Minibinder mutations against a Pseudarthrobacter Mov34/MPN/PAD-1 protein

The target was a Mov34/MPN/PAD-1 family protein from Pseudarthrobacter, or possibly one domain of it.

Target sequence: MRWDAHTKLDIIQEADAAFPNETGGILLGHCQKDFIHITHAIGPGPNAHHQRSTFTPDRDWQYERIDELFSGSQDTLAYLGDWHTHPQGLPCPSKTDLALLNLIAKSPESQCPAPIMCILAPDATGEWFEMLFFYDLTQGEARLHLL

Starting 94-residue minibinder: RRLRYLIDEEDLDEEELEELLDEGEMVTYLVMFEDEDGVEQEYYVVDNGDDLFLYNKENRILALRDMGYDATIEEVKDFVKDVLGVDDAEVVRR

Predicted starting complex, target first:
């Protein structure tokens, strides 16, 4: 798995700007059988609501951004998953996060049977670090994995 | 319409919507033990209602275990034993 460096810097900048509140968005890029390359991060949008333990993204804005990027890529760009922050917590997915991943993985429209979830949390020095999880429906059972 | 990459709530059936609305309760356990050198060790286990996650004191995840339900404290201790090799750790719900 690989990040474009500017994409990772962009989500850290958004995490700093929203601190001490949660923020997040969408990850796009390329997914081959054994290779994930994260090339774009879509933020929360201008009308998102941010709180210390939850946030509500501006979904209409995010959809428009996705449509623009997919059209500009001539269908070479794919949905990879979601990212969000836990500014006062551990990088642990909630039960709601798992339910969302499961629905994305089962949706034929997503064409993403193993969506990733990137959670940023502060380390002991207060610097952001990311943990990546991926949700896998292979073998007929839903499984959460560390990347 | 281009919804194949995101889930639209109005297209969900009742069971799917109930799963998204079931926030569950995240439970954190403090795990403490003295190692062979007499040094105090500190770890955390988080139960999100479906899985157990083991973290070190630097907030780095070391392992996860797929439970499918809320774990009992004995199951948390078993998880700690399986990952850290310690069967006498003090486990305290926070």

The target's site included an aromatic patch (Tyr63, Phe70, Tyr79), a hydrophobic helix face (Leu100, Leu103, Ile104), a loop from Leu90 to Ser94, and a strand surface (Phe129, Met131, Phe133, Leu144, Leu146). All structures and effects here were computed, and none was confirmed by experiment. Each mutant was made from and compared with the working design, the best so far. Mutated residues belong to the binder, and the residues they touch to the target.

The first mutant combined Asp22 to Glu with Ile61 to Leu. In the binder's loops, Asp22 had formed a salt bridge with Lys95, and Ile61 had touched Met131 and Leu146. Computed binding went down. Leu61 added Phe133, but the pose shifted and Glu22 lost the salt bridge, a plausible cost.

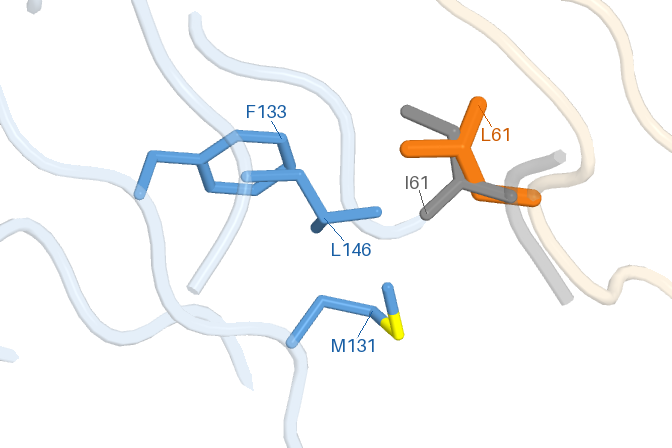
Ile61 to Leu near Met131, Phe133 and Leu146, with the old side chain gray, the new one orange and target residues blue. These views use one predicted model apiece and draw its polar contacts as dashes; some don't hold up in repeat predictions, and the text doesn't count them.

Glu19 to Asp, in the binder's first helix, came with Glu23 to Met. Glu19 had only grazed Ala99, and Glu23 had grazed Lys95 and Thr96. Predicted binding was reduced. No reliable pose emerged to explain why.

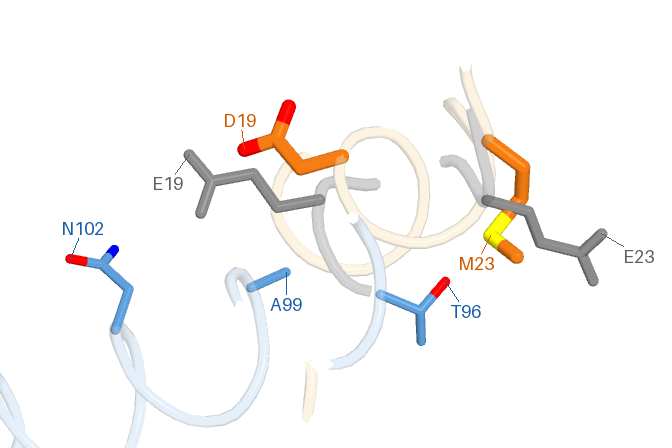
Glu23 to Met and Glu19 to Asp, with target Thr96, Ala99 and Asn102.

Glu23 to Ala accompanied Tyr55 to Arg. The strand residue Tyr55 had covered Leu90, Pro91 and Cys92 and hydrogen-bonded to the Pro91 backbone. Predicted binding was essentially unchanged, and the mutations were not kept. Arg55 retained only Leu90, but new contacts in a shifted pose, including Ala23 against Lys95, may have compensated.

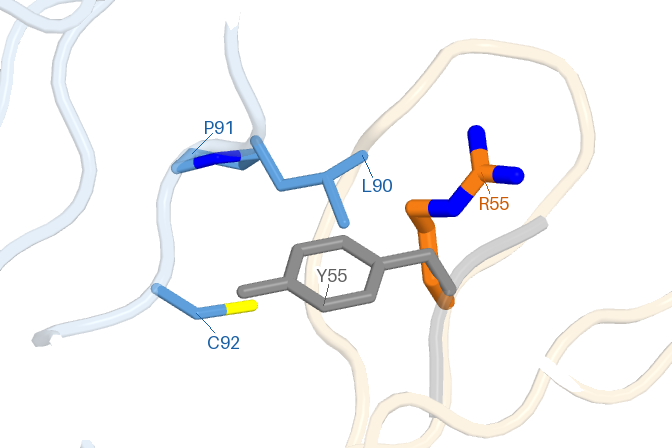
Tyr55 to Arg beside target Leu90, Pro91 and Cys92.

Three loop mutations came together: Arg4 to Asn, Leu6 to Phe and Glu58 to Asn. Only Leu6 had held a steady contact, with Tyr79. Computed binding went up, and this became the working design. In a shifted pose, Asn4 hydrogen-bonded to Tyr63, Tyr79 and Asp82, Phe6 added Glu109 and Ser110, and binder Tyr5 engaged Tyr63, Ile66 and Asp67. Better anchoring of the N-terminal loop probably helped, though no mutation was isolated.

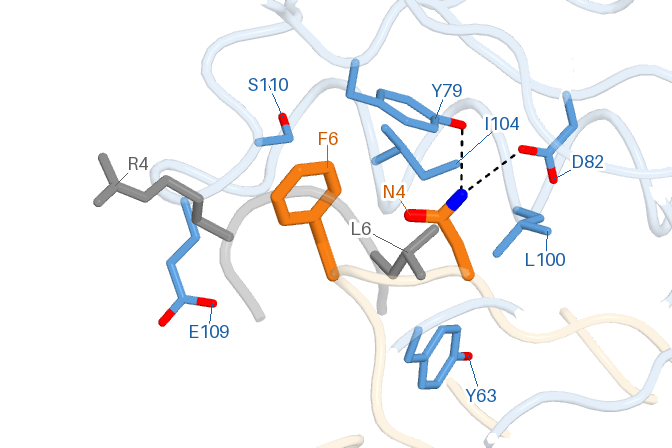
Arg4 to Asn and Leu6 to Phe near target Tyr63, Tyr79, Asp82 and Glu109, with the old binder laid onto the new pose.

Asn4 to Val and Glu23 to Leu replaced that hydrogen-bonding asparagine and the peripheral glutamate. The mutant was expected to be a much weaker binder. Val4 rested against Tyr63, Ile66 and Tyr79, but the pose moved, and binder Tyr5 lost Ile66, Phe70 and its hydrogen bond to Asp67, which may explain the drop.

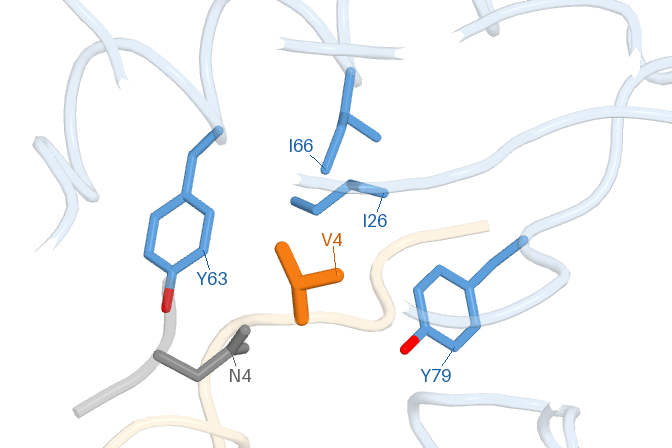
Asn4 to Val near target Tyr63, Ile66 and Tyr79, with the binders superimposed.

Ile7 to Trp was paired with Leu20 to Ser. Both original residues had lain on the target helix bearing Leu100 and Leu103. Computed binding fell sharply. As the pose shifted, Trp7 kept only Ile104 and Ser20 only a hydrogen bond to Thr96, suggesting that hydrophobic coverage of this helix mattered.

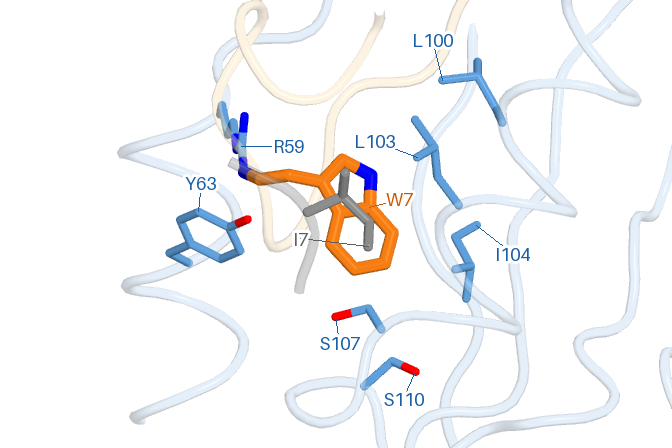
Ile7 to Trp near target Leu100, Leu103 and Ile104.

Arg1 to Ser and Lys57 to Asp changed loop residues that had brushed Arg59 and Ala124, respectively. Predicted binding improved, and both were carried forward. Neither new residue made firm contact, but binder Asn58 gained a hydrogen bond to the Ala124 backbone. Removing positive charge near target Arg59 may also have helped.

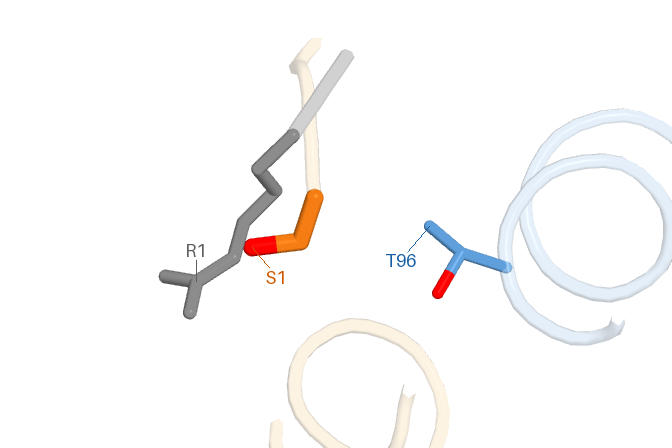
Arg1 to Ser, shown with target Thr96.

Asn59 to Asp came with Arg60 to Glu. Both loop residues had touched Phe129, and Asn59 had also met Leu90 and hydrogen-bonded to the Pro122 backbone. The pair was computed to be highly unfavorable. Those contacts largely disappeared, as did the hydrogen bond from binder Asn58. Carboxylates probably suited this nonpolar surface near target Asp123 poorly.

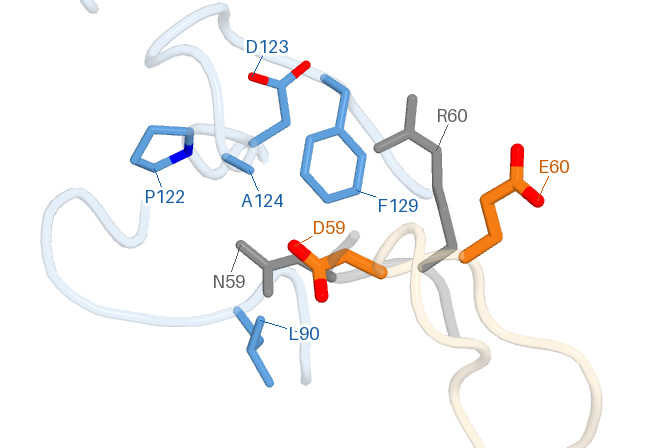
Asn59 to Asp and Arg60 to Glu near target Leu90, Pro122, Asp123 and Phe129.

In the mutant with Asp51 to Asn and Ile61 to Ala, the aspartate had skimmed Leu98 and Leu144, while the isoleucine had covered Met131, Phe133 and Leu146. It was superior by the score and became the working design. Asn51 stayed marginal, Ala61 kept only Met131, and binder Tyr55 gained contact with Cys92. Less bulk or less charge may have let the binder settle, but the contacts left the cause unclear.

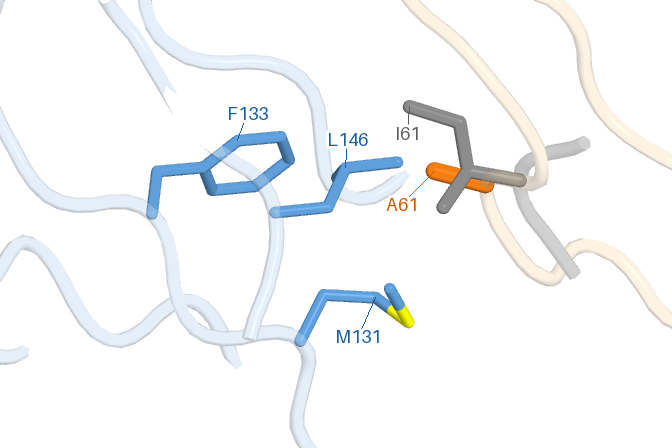
Ile61 to Ala beside target Met131, Phe133 and Leu146.

Glu16 to Pro, Leu64 to Phe and Asp66 to Gly were made together. Helical Glu16 had touched Leu103, Leu64 had lain along Leu144 to Leu146, and Asp66 had grazed Arg143 and Leu144. Predicted binding was greatly reduced. Pro16 and Gly66 held no stable contacts, Phe64 slid toward Ala142, and binder Asn4 lost its partners. Proline and glycine may have disturbed the binder's helix and strand.

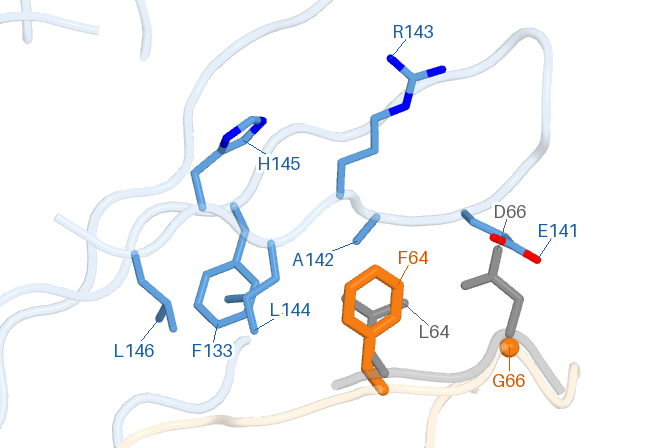
Leu64 to Phe and Asp66 to Gly along target Glu141 to Leu146.

Asn4 to Tyr accompanied Ile7 to Phe. Asn4 had by now bonded to Tyr79 and touched Ile104, and Ile7 had met Leu103 and Ile104. Computed binding went far down. The binder docked differently, with Tyr4 among Ile26, Tyr63, Ile66 and Tyr79, and Phe7 on Leu100 and Leu103. The rings were perhaps too large for the earlier arrangement.

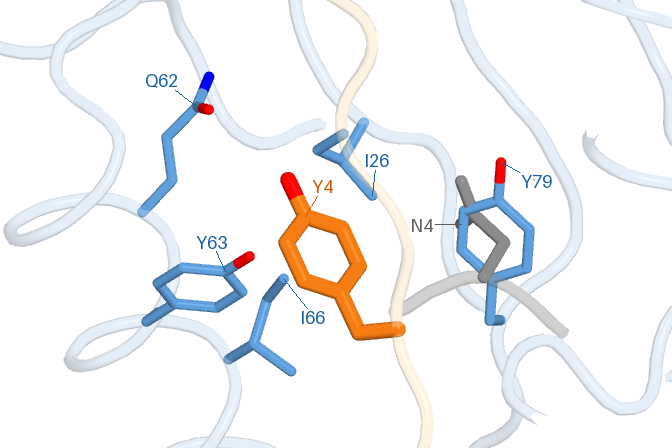
Asn4 to Tyr near target Ile26, Gln62, Tyr63, Ile66 and Tyr79, with the binders superimposed.

Another mutant carried Leu20 to Thr, Glu23 to Asp and Phe53 to Tyr. Leu20 had covered Ala99, Leu100 and Leu103, Glu23 had been marginal, and Phe53 had nestled against Cys92, Pro93, Phe133 and Leu144. It was far inferior by the score. Tyr53 kept its partners while Thr20 nearly disengaged, making the missing leucine the likeliest cause.

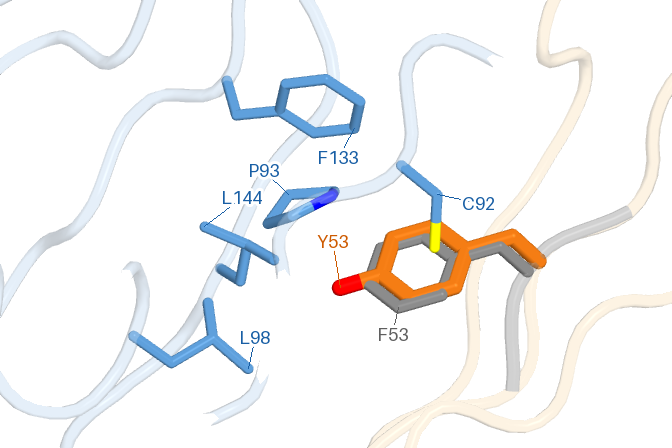
Phe53 to Tyr among target Cys92, Pro93, Phe133 and Leu144.

Tyr5 to Pro was combined with Asn58 to Gln. Tyr5 had lain against Tyr63, Ile66 and Phe70 and hydrogen-bonded to Asp67, while Asn58 had bonded to Ala124. Predicted binding dropped steeply. There was no dependable pose, but proline lacks the aromatic ring and hydroxyl that presumably anchored this loop.

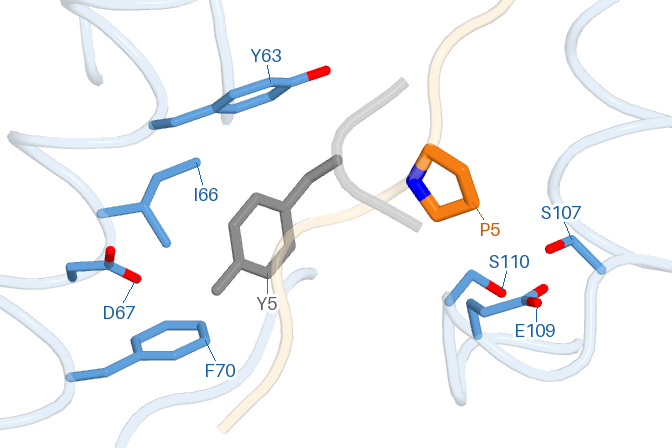
Tyr5 to Pro, with target Tyr63, Ile66, Asp67 and Phe70.

Phe6 to Leu and Arg60 to Gln replaced a ring touching Tyr79, Glu109 and Ser110 and an arginine resting on Phe129. A much weaker binder was predicted. In a different pose, both new residues made only glancing contact, so either original may have helped hold the orientation.

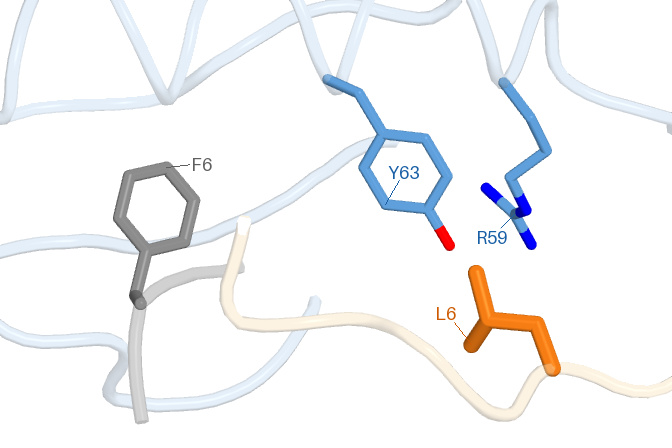
Phe6 to Leu near target Arg59 and Tyr63, with the binders superimposed.

Ile7 to Val and Tyr55 to Glu altered the residues facing Leu103 and Ile104 and the Leu90 loop, respectively. This was computed to be strongly unfavorable. The pose shifted, Val7 left the hydrophobic helix, and Glu55 formed a salt bridge with Lys95 that apparently could not replace the lost packing.

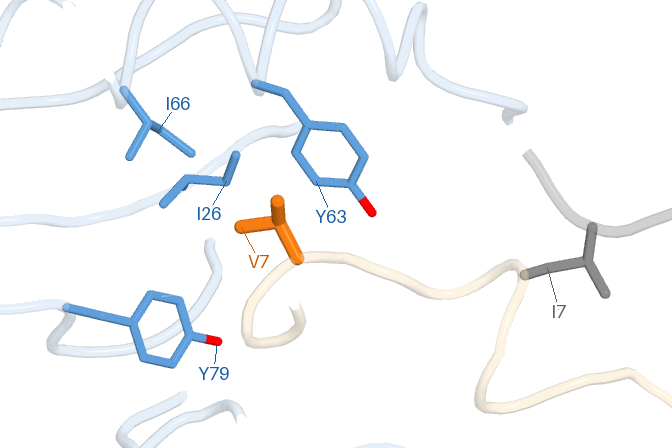
Ile7 to Val, with target Tyr63, Ile66 and Tyr79 and the binders superimposed.

Asn48 to Gln came with Asn51 to Trp. Asn48 had hydrogen-bonded to the Pro93 backbone, and Asn51 had skimmed Leu98 and Leu144. Computed binding went down heavily. Both new residues bonded to the Leu144 backbone in a different pose, suggesting that the larger side chains did not fit the previous one.

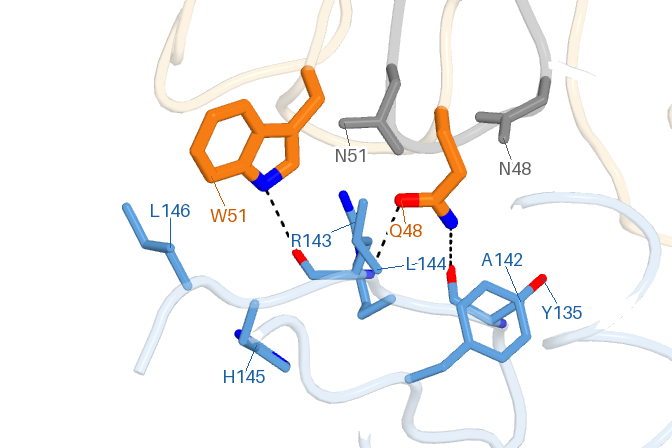
Asn48 to Gln and Asn51 to Trp near target Tyr135 and Ala142 to Leu146, with the binders superimposed.

Asn4 to Leu and Tyr55 to His replaced the hydrogen-bond partners of Tyr79 and Pro91. Predicted binding stayed about level, and the working design was retained. Leu4 met Leu100 and bonded through its backbone to Arg59, while His55 still covered Leu90 to Cys92. New contacts seemingly offset the lost hydrogen bonds.

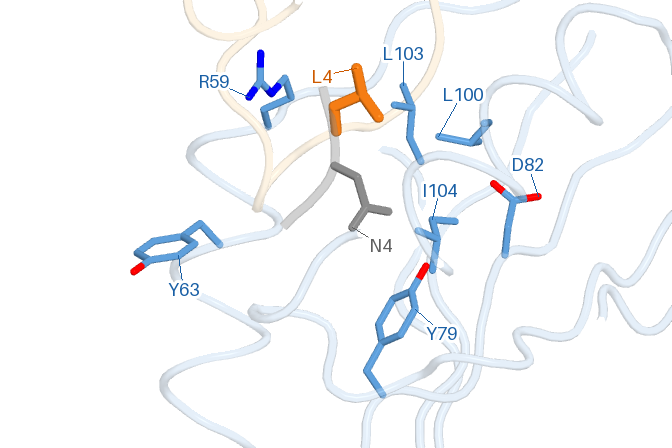
Asn4 to Leu near target Arg59, Tyr79 and Leu100.

The best design carried Arg1 to Ser, Arg4 to Asn, Leu6 to Phe, Asp51 to Asn, Lys57 to Asp, Glu58 to Asn and Ile61 to Ala. Its interface was confidently modelled, and it was expected to be a far stronger binder than the start.

Final sequence: SRLNYFIDEEDLDEEELEELLDEGEMVTYLVMFEDEDGVEQEYYVVDNGDNLFLYNDNNRALALRDMGYDATIEEVKDFVKDVLGVDDAEVVRR

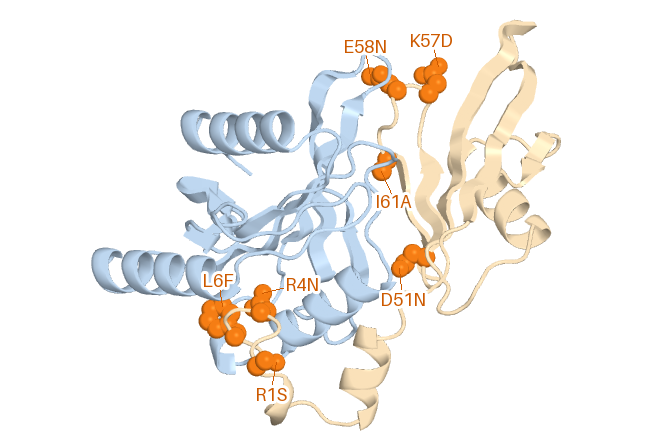
The final complex, with the target pale blue, the binder pale orange and side chains that differ from the start as orange spheres.

Because mutations came in groups, preferences at single positions remained inferences. The predictions favored a binder with aromatic Tyr5 and Phe6 on the target's aromatic patch, and aliphatic Ile7 and Leu20 on its hydrophobic helix. Binder position 4 accommodated Asn or Leu, whereas mutants with Val or Tyr fared badly. Binder Asn48, Phe53 and Tyr55 held the target's Leu90 loop, with His or Arg tolerated at 55, and binder Asp22 paired with Lys95. Near the target's strands, the predictions favored Asn58 and Asn59 for hydrogen bonds to the target backbone, along with Arg60, a small Ala61 and Leu64. They disfavored mutants with acidic residues at binder positions 55, 59 or 60, small polar residues at 20, proline at 5 or 16, a resized side chain at 7, or added bulk at 48 and 51.